# Nanobody design against a Bacillus AMP-binding enzyme

This site on a Bacillus AMP-binding enzyme posed a problem of mixed chemistry. Glutamates, lysines and an arginine lay among small hydrophobic patches and exposed backbone, so a nanobody had to accommodate both signs of charge while finding surface to pack against. All structures and outcomes here were model predictions, and none was tested experimentally.

Target sequence: VKIRGFRIELGEIESRLEMHEDINETIVTVREDEESRPYICAYITANREISLDELKGFLGEKLPDYMIPAYFVKMDKLPLTKNGKVDRKALPEPDRSAGTEAQ

Starting nanobody: QVQLQESGGGLVQAGGSLRLSCAASGYTLSIVTMGWYRQAPGKEREFVAAITRGGSTAYADSVKGRFTISRDNAKNTVYLQMNSLKPEDTAVYYCAAMRGSLEDYAYWGQGTQVTVSS

Residues are numbered sequentially along each chain, not by an antibody scheme. All mutations were in the binder.

## 1. E103K

With E103K, the binder was predicted to grip the target about as well as the starting design, which remained the running best. In CDR3, E103 had packed against target R88, whereas lysine only grazed target K85 and R88. The tolerated charge reversal suggested that the glutamate's charge contributed little.

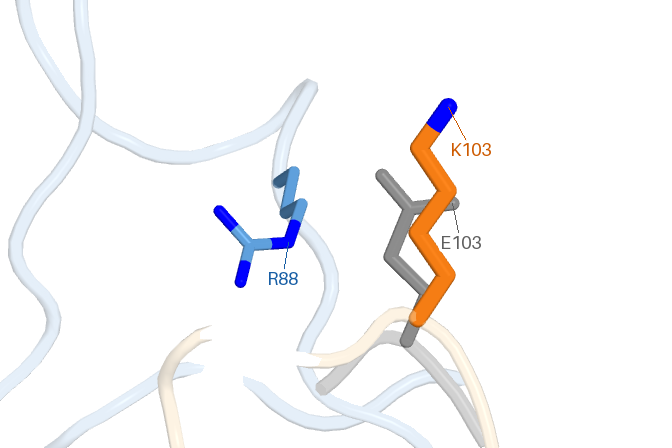
E103K near target R88, with the old side chain gray, the new one orange and target residues blue, as in all close-ups. Throughout, dashed lines are the polar contacts of just the one model drawn; the text counts only contacts that most of the models share.

## 2. R53Y

Predicted binding strength for the R53Y variant was higher, and it became the running best. The CDR2 arginine had packed against target N24 and E25 and hydrogen-bonded to the N24 backbone. Tyrosine kept the packing without that bond, so a flat, less flexible side chain probably suited this stretch of strand.

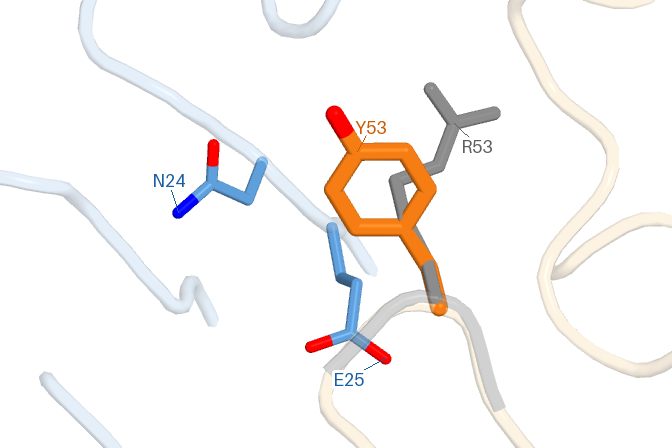
R53Y beside target N24 and E25.

## 3. L29R and G54R

With L29R and G54R, the computed affinity rose, and both were carried forward. In CDR1, leucine had rested on target E18 and M19; arginine instead hydrogen-bonded to the backbone of target E18, H20 and I23.

In CDR2, G54 had offered a backbone hydrogen bond to target E25. R54 packed along target N24, E25, T45 and K77, hydrogen-bonded to N24 and the D76 backbone, and formed a salt bridge with D76. Binder Y27 and Y53 gained hydrogen bonds to target E18 and E25, respectively, while binder S30 lost its bond to E18. Both arginines plausibly suited these oxygen-rich surfaces, but their contributions could not be separated.

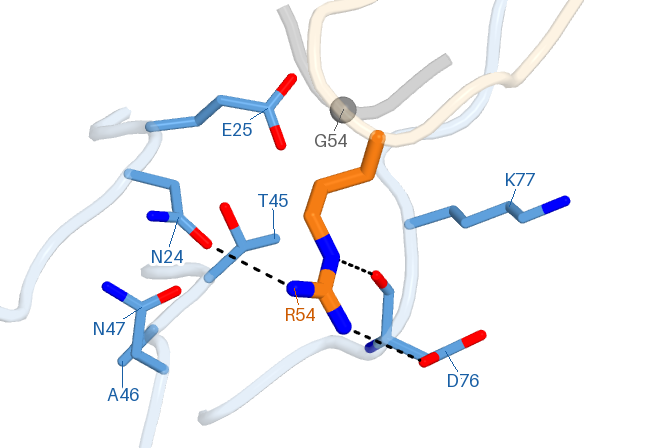
G54R among target N24, E25, T45, D76 and K77.

## 4. S56K and D104W

With S56K and D104W, the binder was predicted to hold the target far more weakly, and both were dropped. Binder S56 had hydrogen-bonded to the target L78 backbone and packed on L80, while binder D104 had formed a salt bridge with target K85. The variant could not be placed reliably, so crowding at 56 and loss of the charge pair remained only possible causes.

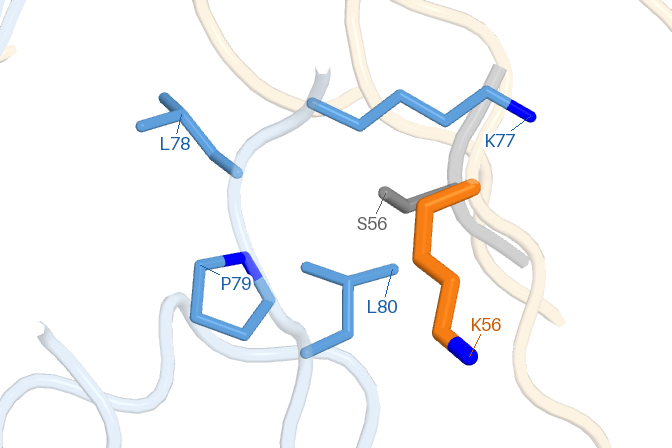
S56K near target K77, L78, P79 and L80, with the variant laid onto the earlier design's pose.

## 5. G55E and L102Y

Modelled binding strength for the G55E and L102Y variant was level with the running best, which stayed unchanged. Before and after, binder position 55 only brushed target K77, and position 102 only brushed target R88. Both seemed too peripheral for added charge or bulk to matter.

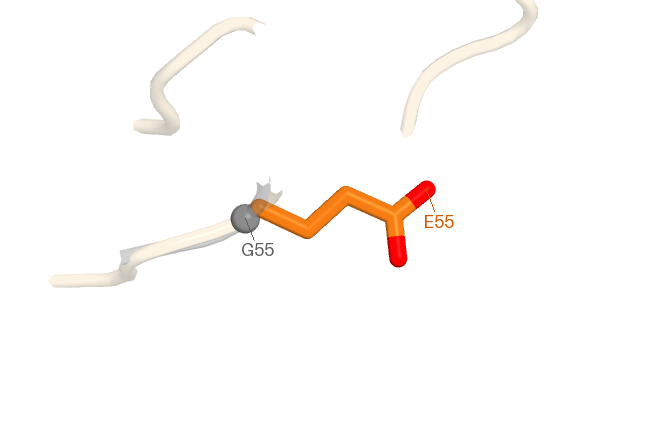
G55E, with no target residue close enough to be drawn.

## 6. E103W

With E103W, the predicted affinity stayed where it was, and the mutation was not kept. Glutamate had been skimming target K85 and R88, whereas tryptophan packed against target I27, V86, R88 and L91. The contacts did not explain why covering this largely hydrophobic patch brought no benefit.

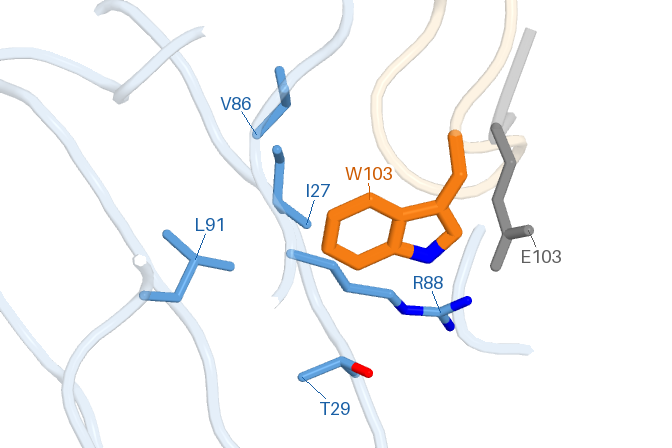
E103W against target I27, V86, R88 and L91.

## 7. V32A and D104N

With V32A and D104N, the modelled grip weakened, and neither was retained. In CDR1, V32 had lightly touched target E25, T26, L78 and V86; alanine reached only E25. Binder N104 made a neutral hydrogen bond to target K85 in place of the salt bridge. Binder R54 also lost its salt bridge with target D76, and binder Y27 its bond to target E18. Poorer filling, weaker charge pairing or both may have been responsible.

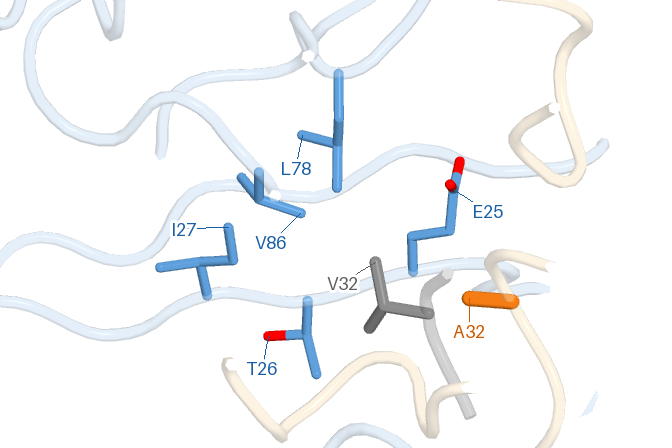
V32A near target E25, T26, I27, L78 and V86.

## 8. Y53H and G100A

Predicted binding strength for the Y53H and G100A variant was lower, so the running best stood. Histidine preserved tyrosine's packing on target N24 and E25 and its backbone bond to E25. In CDR3, alanine lost glycine's backbone hydrogen bond to target R88 and only grazed T26, I27 and R88. Binder Y27 also lost its bond to target E18. The loop may have needed glycine's flexibility, though the smaller ring at 53 could also have mattered.

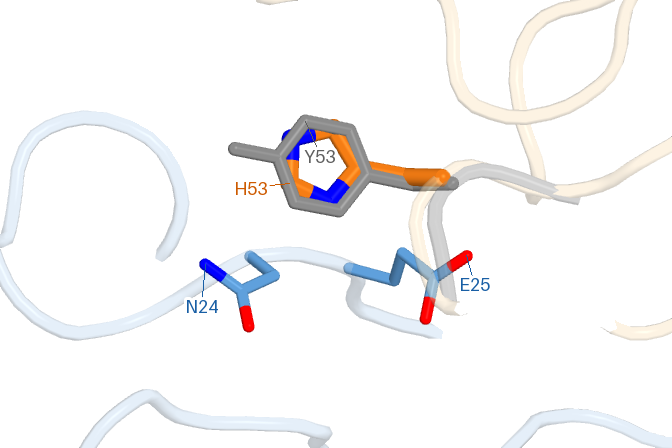
Y53H beside target N24 and E25.

## 9. T33V and R99S

With T33V and R99S, the computed affinity rose, making this variant the running best. In CDR1, threonine had made only glancing contact with target L80, G84 and V86, while valine packed against L80. In CDR3, R99 had brushed target S15 and E18, and serine made no lasting contact. Binder E103 regained its packing on target R88. Replacing a hydroxyl with a methyl beside leucine may have helped, as may removing a long, little-used side chain.

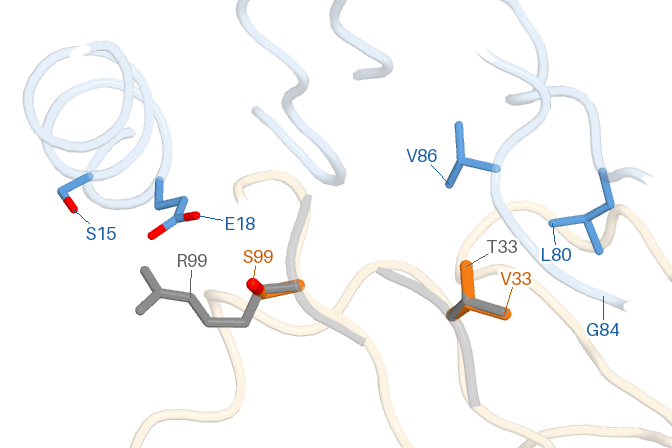
T33V and R99S, with target S15, E18, L80, G84 and V86.

## 10. M98Q and S101G

With M98Q and S101G, the binder was expected to grip about equally well, and the pair was not adopted. Binder M98 had packed against target K85 and V86; glutamine kept the V86 packing and added a hydrogen bond to its backbone, perhaps an even trade. Binder position 101 bonded to target E14 through its backbone, which glycine could do as readily as serine.

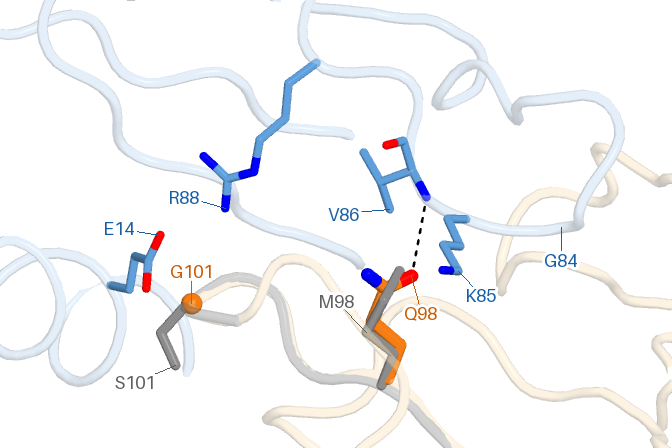
M98Q and S101G, with target E14, G84, K85, V86 and R88.

## 11. Y53N and L102Q

Computed binding strength for the Y53N and L102Q variant fell below the running best, and it was set aside. Asparagine kept tyrosine's contacts with target E25 but lost the packing on N24. Binder position 102 still only skimmed target R88, making the missing ring the likelier cause.

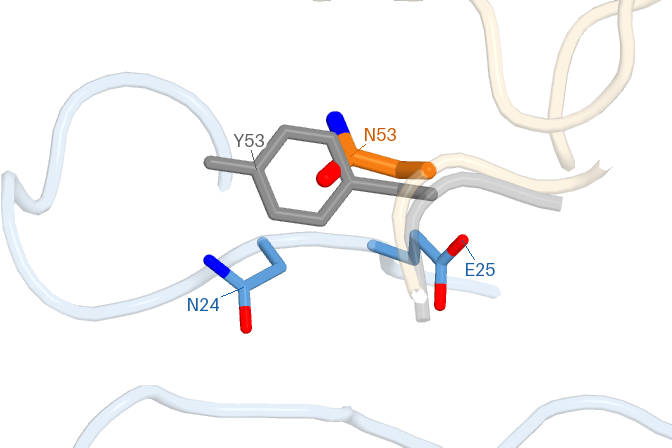
Y53N beside target N24 and E25.

## 12. L102A and Y105E

With L102A and Y105E, the predicted affinity held steady, leaving the running best in place. Binder L102 had brushed target R88, and binder Y105 had packed on target G84 and hydrogen-bonded to its backbone. Neither replacement made a stable contact, so these interactions were apparently dispensable.

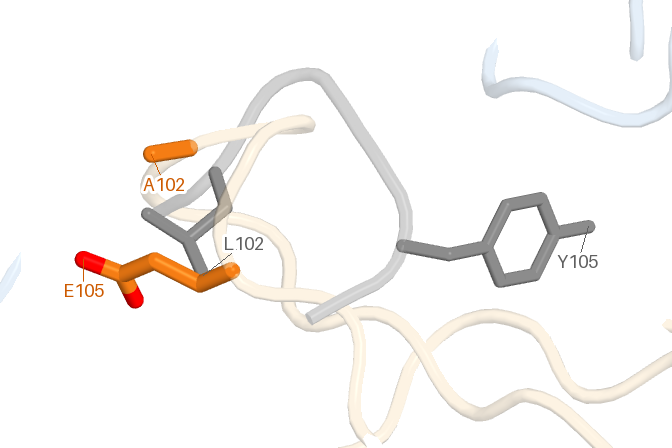
Y105E and L102A, with the old binder laid onto the new pose and no target residue close enough to be drawn.

## 13. Y53K and A58Y

With Y53K and A58Y, the predicted grip was much weaker, and both were discarded. Lysine kept tyrosine's contacts with target E25 but not N24. At binder position 58, tyrosine retained alanine's packing on target L80 and added a hydrogen bond to the L78 backbone.

Elsewhere, binder Y37 and T52 gained hydrogen bonds, but binder Y27, R29 and A50 lost contacts with target E18, H20 and G84, respectively. Such scattered changes suggested that the binder had shifted, perhaps to accommodate the bulk at 58.

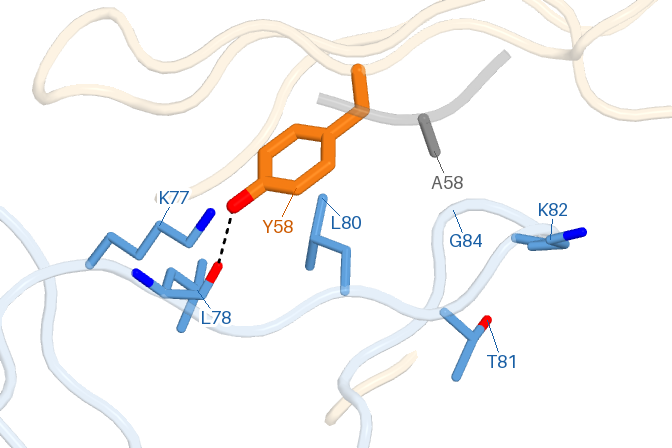
A58Y among target K77, L78, L80, T81, K82 and G84.

## 14. T52I and S101P

Modelled binding strength for the T52I and S101P variant was far lower, and it went no further. Binder T52 had packed on target L80, and the backbone of binder S101 had bonded to target E14. No dependable pose emerged. Isoleucine may have been too large, or proline, which lacks an amide hydrogen and restricts the backbone, may have disrupted CDR3.

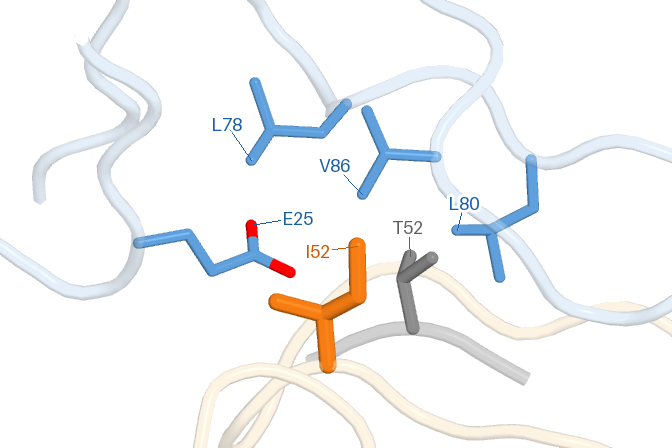
T52I near target E25, L78, L80 and V86.

## 15. Y27F and T52D

With Y27F and T52D, the computed affinity fell sharply, and neither was kept. Binder Y27 had hydrogen-bonded to target E18, and phenylalanine lacked its hydroxyl. Aspartate put a negative charge where binder T52 had packed on target L80, near the acidic E25. Either could have been costly, but the pose was too uncertain to tell.

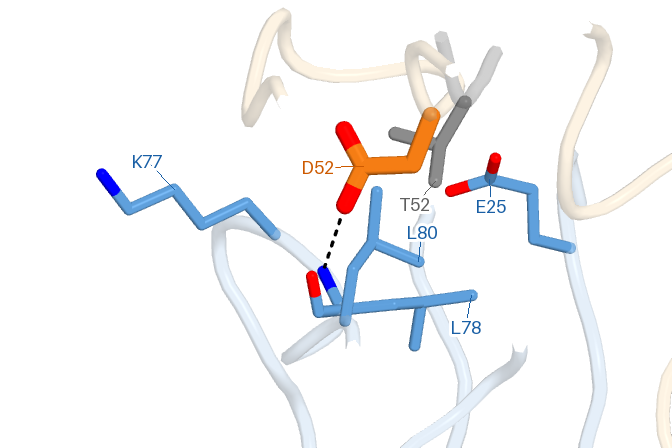
T52D near target E25, K77, L78 and L80.

## 16. Y53R and M98L

With Y53R and M98L, the binder was predicted to grip less well, and the running best was retained. The restored arginine contacted target E25 but lost tyrosine's packing on N24. Leucine kept methionine's contact with target K85 but not V86. The result agreed with the earlier preference for tyrosine, although leucine may have shared the cost.

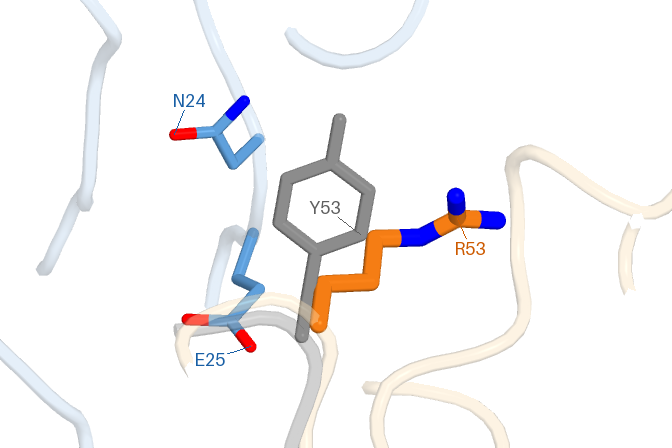
Y53R beside target N24 and E25.

## The best design and what the target wanted

Variant 9 was best overall, carrying L29R, T33V, R53Y, G54R and R99S. It was predicted to bind far better than the starting design, with a confidently modelled interface.

Final nanobody: QVQLQESGGGLVQAGGSLRLSCAASGYTRSIVVMGWYRQAPGKEREFVAAITYRGSTAYADSVKGRFTISRDNAKNTVYLQMNSLKPEDTAVYYCAAMSGSLEDYAYWGQGTQVTVSS

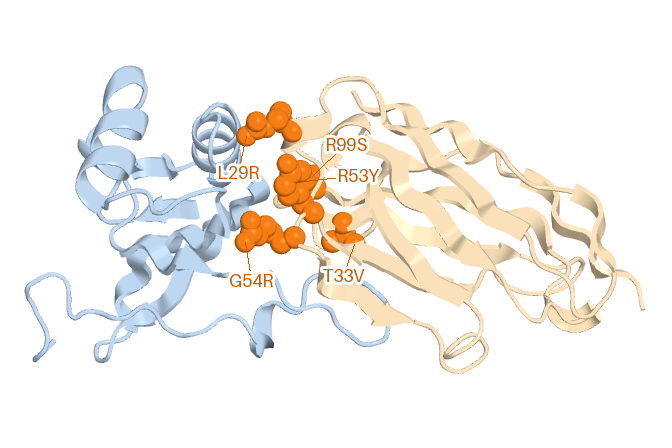
The final complex, with the target pale blue, the binder pale orange and side chains that differ from the start as orange spheres.

The predictions favored tyrosine at binder position 53, against target N24 and E25, the only gain traced to a single mutation. As a pair, they favored binder R29 facing the target backbone at E18, H20 and I23, and binder R54 reaching target D76. Around target L80, they favored compact binder residues: V33 (introduced with S99), T52, S56 and A58.

They also supported keeping binder Y27 against target E18, G100 against target R88 and D104 against target K85, though each was changed only alongside another position. Binder positions 55, 102, 103 and 105 tolerated substitutions without a predicted gain.

The changes to avoid, all inferred from paired mutations, were extra bulk or charge around target L80, replacing binder Y53, shrinking binder V32, removing the charge at 104 and placing proline at 101.